Engineer: The site mixes acidic and basic side chains with exposed hydrophobic ones, mostly on loops, so a binder has to pair charges and cover greasy patches at the same time. The target is a PEP-CTERM protein-sorting domain-containing protein from Roseateles, and the binder is an 86-residue minibinder.

Target sequence: MKISTASRLALLLSLLVSASLAQAASTLSIQFVGEDPNAPVLSTSFSDDYATGRLSYVDAGGRSFYAYCVELQQDFAPASLGMKTYTVGSFSAPQATALQGLFSTSYAGLSNAYQQAAFQVAVWEITHEKESSTFNVSAGNGGFFFAGLSDVSAAGAADLNANFTNQVNSYLAAASDYQGPARYQLTRLDHKGFQDLVVATAVPEPSSYALLLCGLAGMGLIVRRRTVR

Starting binder: MTQEEEVLFKRIERKYYMLEELLEESNAPDAPEALRELDAMFERVQREVAAGSMDADDMREALRQFDDFQKEHLPGVLDDYRRFRR

In silico complex, binder last:
Amino acid sequence: MKISTASRLALLLSLLVSASLAQAASTLSIQFVGEDPNAPVLSTSFSDDYATGRLSYVDAGGRSFYAYCVELQQDFAPASLGMKTYTVGSFSAPQATALQGLFSTSYAGLSNAYQQAAFQVAVWEITHEKESSTFNVSAGNGGFFFAGLSDVSAAGAADLNANFTNQVNSYLAAASDYQGPARYQLTRLDHKGFQDLVVATAVPEPSSYALLLCGLAGMGLIVRRRTVR
Amino acid sequence: MTQEEEVLFKRIERKYYMLEELLEESNAPDAPEALRELDAMFERVQREVAAGSMDADDMREALRQFDDFQKEHLPGVLDDYRRFRR
Repeated sequence: MKISTASRLALLLSLLVSASLAQAASTLSIQFVGEDPNAPVLSTSFSDDYATGRLSYVDAGGRSFYAYCVELQQDFAPASLGMKTYTVGSFSAPQATALQGLFSTSYAGLSNAYQQAAFQVAVWEITHEKESSTFNVSAGNGGFFFAGLSDVSAAGAADLNANFTNQVNSYLAAASDYQGPARYQLTRLDHKGFQDLVVATAVPEPSSYALLLCGLAGMGLIVRRRTVR
Repeated sequence: MTQEEEVLFKRIERKYYMLEELLEESNAPDAPEALRELDAMFERVQREVAAGSMDADDMREALRQFDDFQKEHLPGVLDDYRRFRR
């Protein structure tokens, strides 16, 4: 019957992050916070020894969020430069469809740096593959491919690389097969010099919309009462 | 251009705009001269790409020249996680 206070706060917080990002006029100011310290270092056909995984950012309102890289081997703006202004951009229709499938099937289940790295490589395959009939990161399947994990022992490398390749290709297969509703709003953030990003915001269930609208209306009444004093 | 060349040119272009922004924000006395040098480096790359005379190896060399420019004019400014794992 009643949603817990923690669940209501989590939904409101998620919508406030979404509204901040969805208020994307043409620009947003954000600052890099960090990456998972366990992020694997790996190579692809276009990059060598690249720390790979999920990035953390904060916006001008102090809201934290996660992002993935859209481009390969661009410099990102270090935290020491403070806030940098990004432009809200767009994906091509094929990229947007594939990324929506990828995020809708796999994003919520990512629970460690290995999975986040494999997901990041899947994002790069979608953004760098041109005109391919399938997404696949195995060598010999298009111009982009996964080339190996950097910090593994020679004795185990073949098995670890095969398992990582299989994980990436599993995410890509799920993305290609997805026919369900969009579960995320995907925002592309572009910068002329620094790394372009993709940010996912969960799309609430219709019943969650009704509860959040009621909550927002209640908060509006509280604000009016405060100002009467 | 091949896909590899497109990726490499995009990296050169992004490096140029990043360095341009950092130099424009700098108060160093040599920043105006450094900006003119940076602009000339990028204009050369643009001409050679338009002429079809840069392959992927040429573009990697250009990236190294932009990296050397960064180290000379903006030492330590872009320390980040990307550099962590060369």

How do they fit together?

Analyst: Every structure and binding effect here is a computational prediction, with no experimental measurement behind it. The binder's helix 1 runs from the target's F46 and K130, past its loops around Q74 and G193, to its K84. Helix 4 lies against the target's F32, F76 and P78. Each variant changes the binder and is compared with the incumbent, the best design so far.

Engineer: Does M18F hurt binding?

Analyst: No, predicted binding is essentially unchanged. In helix 1, phenylalanine rests against the target's D75, G193 and F194, as methionine does. The pose shifts, bringing binder L22 onto target P78 but taking binder Q3 off target F46 and H128. The gains and losses may cancel, and the starting design remains the incumbent.

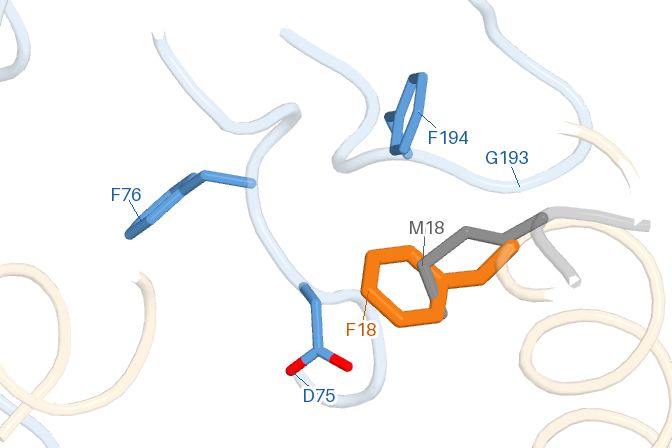
M18F beside the target's D75, G193 and F194, with the old side chain gray, the new one orange and target residues blue. Throughout, dashed lines are the polar contacts of just the one model drawn; the text follows the consensus of the predictions, so the two can differ.

Engineer: Characterise the outcome of D79F.

Analyst: Unchanged binding, as modelled. The aspartate in helix 4 has no steady partner, whereas phenylalanine reaches the target's P78 and F194. A ring suits those hydrophobic neighbours, yet the added contact brings no clear benefit, so D79 stays.

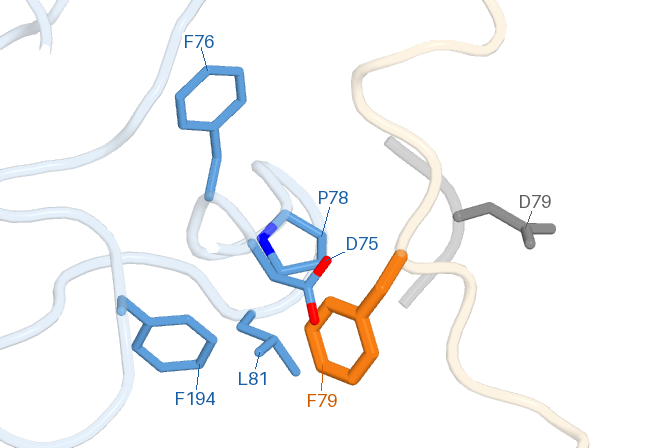
D79F with the target's F76, P78, L81 and F194.

Engineer: Which direction does binding move with Y81P?

Analyst: Nowhere; the prediction stays flat. The tyrosine in helix 4 lies against the target's F32 and F76, which proline only grazes. Meanwhile binder D80 gains a hydrogen bond to target Y50, and binder R82 a backbone one to target A51. This end of the binder seems able to compensate by rearranging. The incumbent keeps Y81.

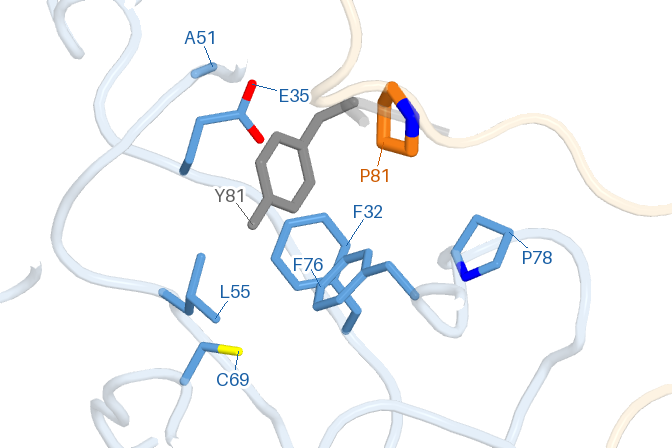
Y81P among the target's F32, E35, F76 and P78.

Engineer: Does Q3R make a better or a worse binder?

Analyst: A worse one, by prediction. Near the start of helix 1, glutamine leans on the target's F46 and hydrogen bonds to its H128 backbone. Arginine finds no stable contact, and further along, binder K15 loses its salt bridge to target D75. The longer, charged side chain may seat the helix less well, so Q3 stays.

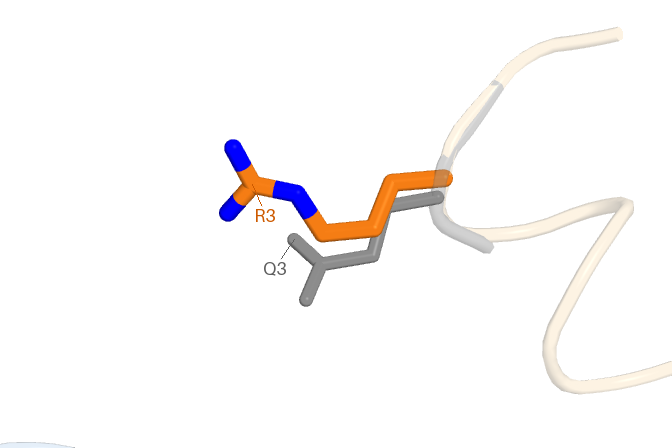
Q3R, with the old binder laid onto the new pose and no target residue close enough to draw.

Engineer: Suppose someone swaps in E21D. Is that an upgrade?

Analyst: No, a predicted downgrade. Both acids form a salt bridge from helix 1 to the target's K84, but aspartate is one methylene shorter. The pose shifts, and hydrogen bonds from binder Q3 to target H128 and binder R11 to target Q73 disappear. The shorter reach may make the bridge harder to accommodate. E21 stays.

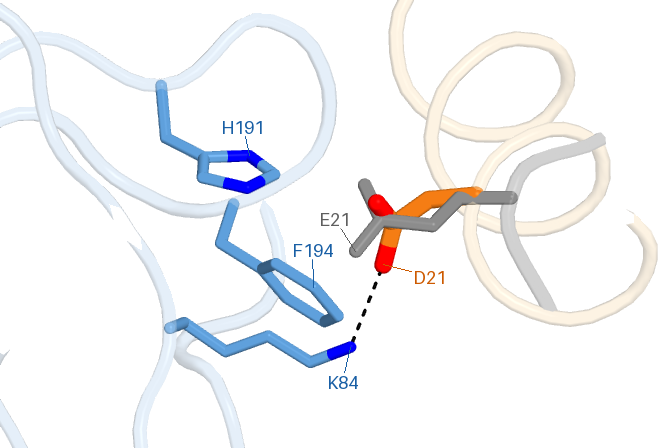
E21D near the target's K84, H191 and F194.

Engineer: Does R14K hurt binding?

Analyst: No, it is predicted to help. From helix 1, arginine forms a salt bridge with the target's D196 and hydrogen bonds to its H191 and F194 backbone, but sits near the like charge of its R188. Lysine keeps those bonds, loses that close approach, and adds a salt bridge to target E71 and packing against target K192. Its compact ammonium group probably fits this cluster of oxygens better. This variant becomes the incumbent.

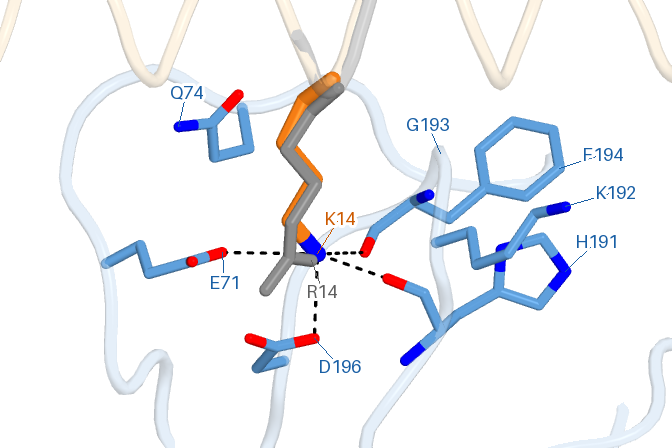
R14K with the target's E71, H191, F194 and D196.

Engineer: Characterise the outcome of E21R.

Analyst: Severely impaired binding, in the prediction. The incumbent's glutamate pairs with the target's K84 and hydrogen bonds to its H191. With arginine, no reliable binding arrangement emerges, so there are no new contacts to interpret. Facing a lysine with another positive charge is a plausible cause, and the mutation is dropped.

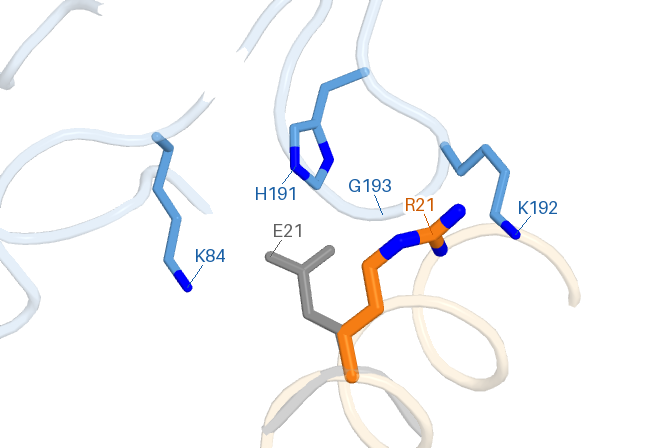
E21R laid onto the earlier design's pose, near the target's K84, H191 and K192.

Engineer: Which direction does binding move with R11L?

Analyst: Downward, as computed. Leucine still touches the target's Q73 from helix 1, but cannot make arginine's hydrogen bond to it. Binder Q3 and V7 also come away from target F46. The exposed amide of Q73 seems to favor a polar partner, so R11 stays.

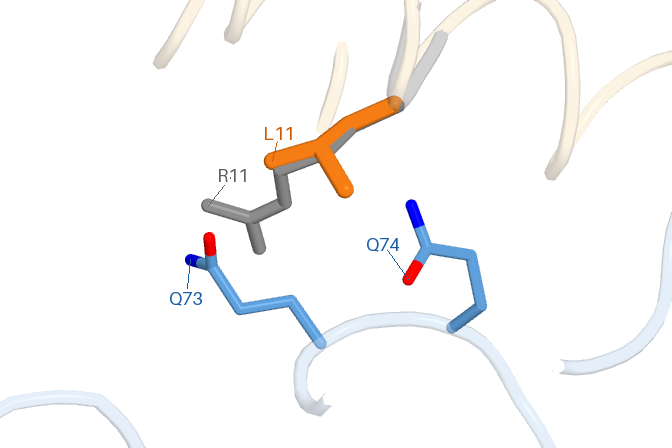
R11L beside the target's Q73 and Q74, with the old binder laid onto the new pose.

Engineer: Is the binder better or worse with F42W?

Analyst: Better, according to the prediction. This position is in helix 2, and neither ring makes steady contact with the target, so the contacts do not explain the gain. The larger ring could change how the binder's own helices pack, but that is conjecture. The incumbent now carries R14K+F42W.

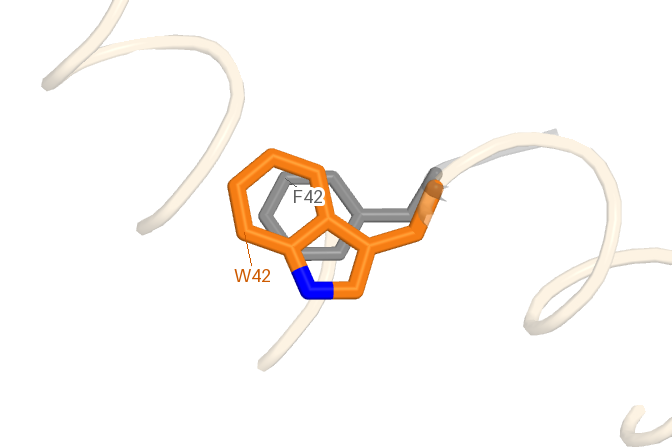
F42W, with no target residue close enough to draw.

Engineer: Suppose K14R goes in, restoring the original residue. Is that an upgrade?

Analyst: No, a large predicted downgrade. Arginine forms salt bridges with the target's E71 and D196 here too, and adds a hydrogen bond to its Q74. However, it lacks lysine's hydrogen bond to the target's F194 backbone and its packing against K192. With the charge the same, shape probably separates them. K14 stays.

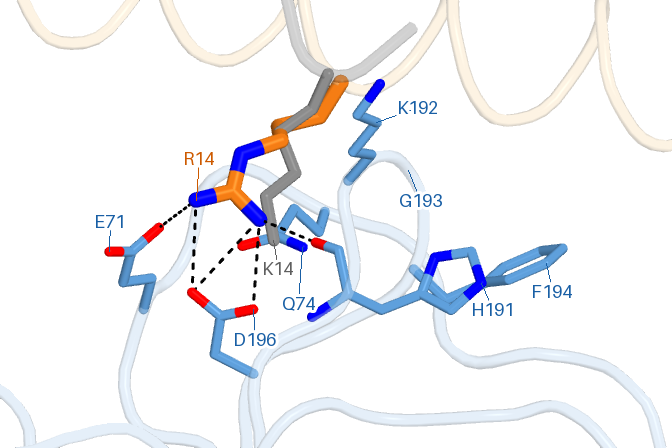
K14R among the target's E71, Q74, H191, F194 and D196.

Engineer: Does K14L hurt binding?

Analyst: Yes, predicted binding suffers badly. Leucine touches the target's E71, Q73 and Q74, but gives up lysine's salt bridges and backbone hydrogen bonds. The pose shifts, and binder K15 loses target D75 as well. Those polar losses plausibly contribute, with too little gained in return, and the incumbent stands.

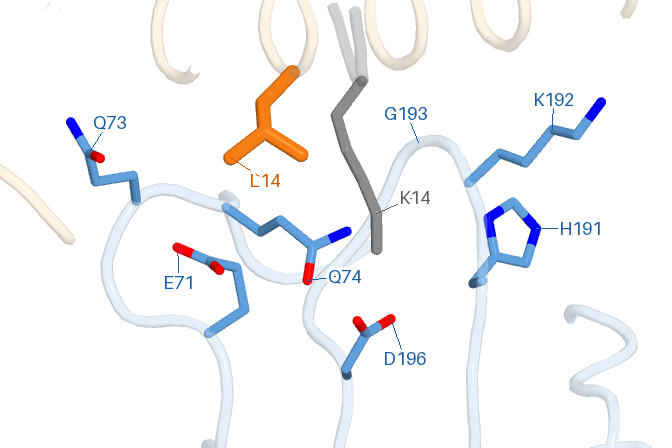
K14L with the target's E71, Q73, Q74 and D196.

Engineer: Characterise the outcome of M18E.

Analyst: The prediction is for strongly impaired binding. Glutamate lies against the target's D75, G193 and F194 like methionine, but brings a negative charge close to D75. The pose shifts, and binder Y81 leaves target F76. Repulsion and the cost of stripping water from a carboxylate are likely reasons. M18 stays.

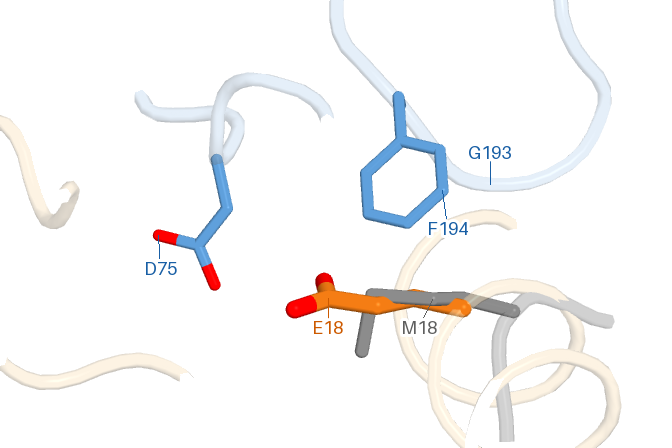
M18E against the target's D75, G193 and F194.

Engineer: Which direction does binding move with E21D on the present incumbent?

Analyst: Downward in this prediction too. The salt bridge to the target's K84 survives, and binder K10 even gains one to target E71, so the contacts give no clear reason. Still, the same result in two backgrounds suggests that side-chain length matters along with charge. The glutamate is kept.

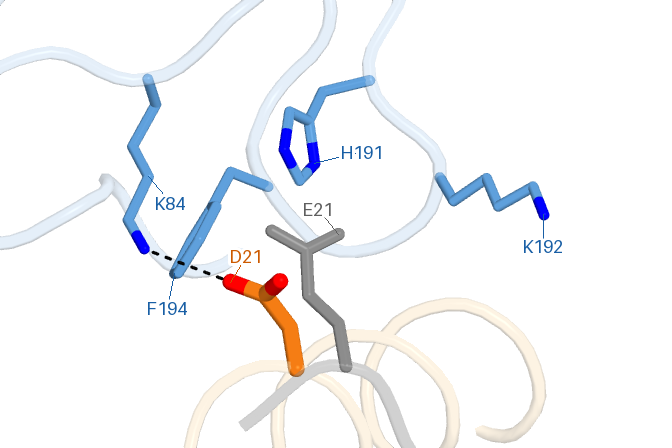
E21D with the target's K84, H191, K192 and F194.

Engineer: Does M18I make a better or a worse binder?

Analyst: Neither; modelled binding stays comparable. Isoleucine meets the same target residues as methionine: D75, G193 and F194. Taken with phenylalanine and glutamate, this suggests that the spot accepts varied hydrophobic shapes but not an acid. The incumbent is unchanged.

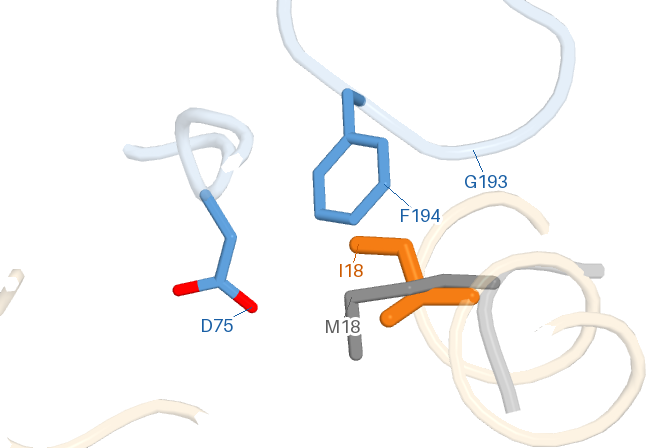
M18I beside the target's D75, G193 and F194.

Engineer: Suppose someone swaps in K14W. Is that an upgrade?

Analyst: No, the prediction makes it more of a wash. Like leucine, tryptophan trades lysine's polar bonds for packing against the target's E71, Q73 and Q74. In this shifted pose, though, binder D80 reaches target P78 and binder R83 forms a salt bridge with target E35. Those contacts or the broader ring may compensate, so a charge at position 14 appears not to be indispensable. K14 stays.

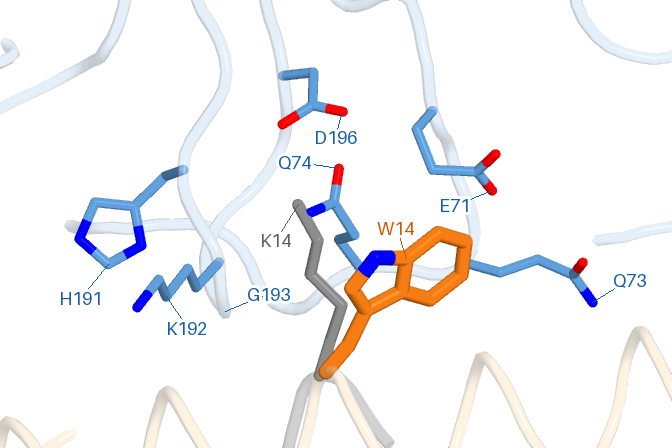
K14W near the target's E71, Q73 and Q74.

Engineer: Does Y81D hurt binding?

Analyst: No, computed binding is about the same. Aspartate gives up tyrosine's contact with the target's F76, settles against its P78 and A79, and hydrogen bonds to the A79 backbone. As with proline, the ring seems replaceable, but the incumbent stands.

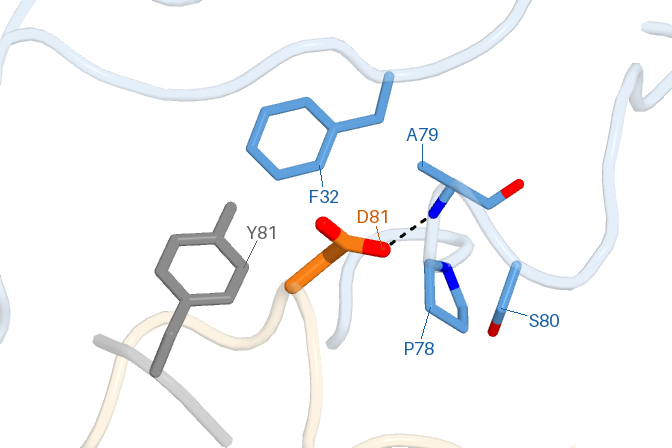
Y81D near the target's P78, A79 and S80, with the old binder laid onto the new pose.

Engineer: Characterise the outcome of E6W.

Analyst: Predicted binding is heavily impaired. The glutamate, early in helix 1, forms a salt bridge with the target's K130, whereas tryptophan only brushes that lysine. A charge pair is apparently lost with no useful packing to replace it, so E6 stays.

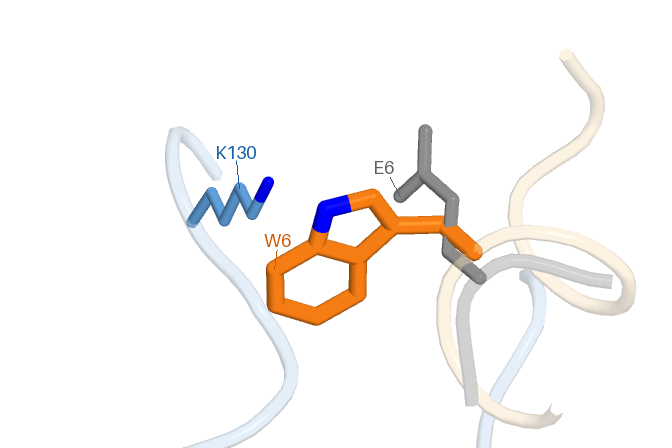
E6W beside the target's K130.

Engineer: Which direction does binding move with Y81Q?

Analyst: Upward, in the prediction. Where tyrosine rests on the target's F76, glutamine hydrogen bonds to that residue's backbone and lies against its D75 and P78. Binder V77 and D80 also meet target P78, and binder R85 gains a hydrogen bond to target Y50. The flexible, neutral amide may let helix 4 settle more closely than proline or aspartate does. This variant becomes the incumbent.

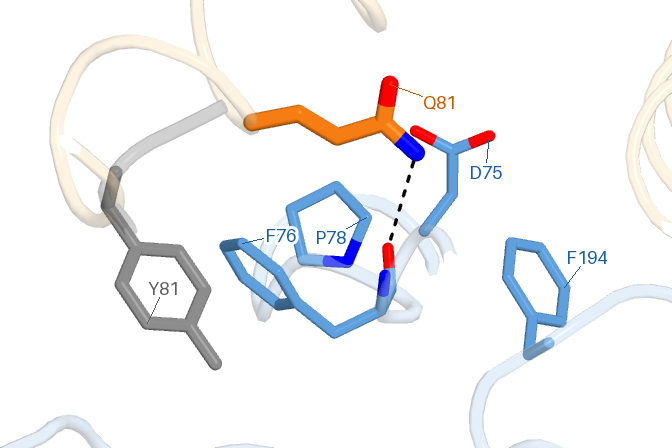
Y81Q with the target's D75, F76 and P78, the old binder laid onto the new pose.

Engineer: Which design is best overall?

Analyst: The one carrying R14K+F42W+Y81Q. Its predicted binding is far better than the starting design's, and its interface is modelled with confidence.

Final binder: MTQEEEVLFKRIEKKYYMLEELLEESNAPDAPEALRELDAMWERVQREVAAGSMDADDMREALRQFDDFQKEHLPGVLDDQRRFRR

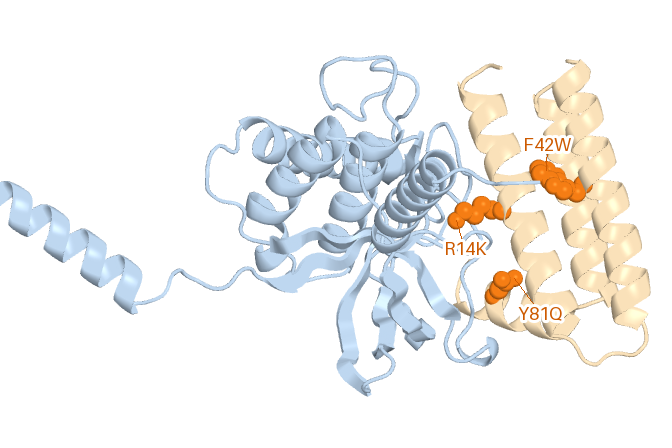
The whole final complex, with the target pale blue, the binder pale orange and side chains that differ from the start as orange spheres.

Engineer: So what does this target want from a binder?

Analyst: The predictions favor a helix 1 that matches the target's charges along its length: glutamate at 6 for target K130, glutamate at 21 for target K84, and lysine at 14 between target E71 and D196, where it also bonds to backbone. They favor Q3 by target F46 and H128, R11 by target Q73, and a hydrophobic residue at 18 over target G193 and F194. Binder K10, K15 and E25 add salt bridges, though no variant probes them.

Helix 4 appears more forgiving. Glutamine does best at 81, bonding to the target's F76 backbone, while binder F84 covers target F32 and F76 in the final model. Away from the interface, tryptophan is favored at 42 for unclear reasons.

The predictions disfavor an acid at 18, arginine at 3, leucine at 11, tryptophan at 6, and a shortened or reversed charge at 21. At 14, they count against both arginine and leucine, while tryptophan merely matches lysine.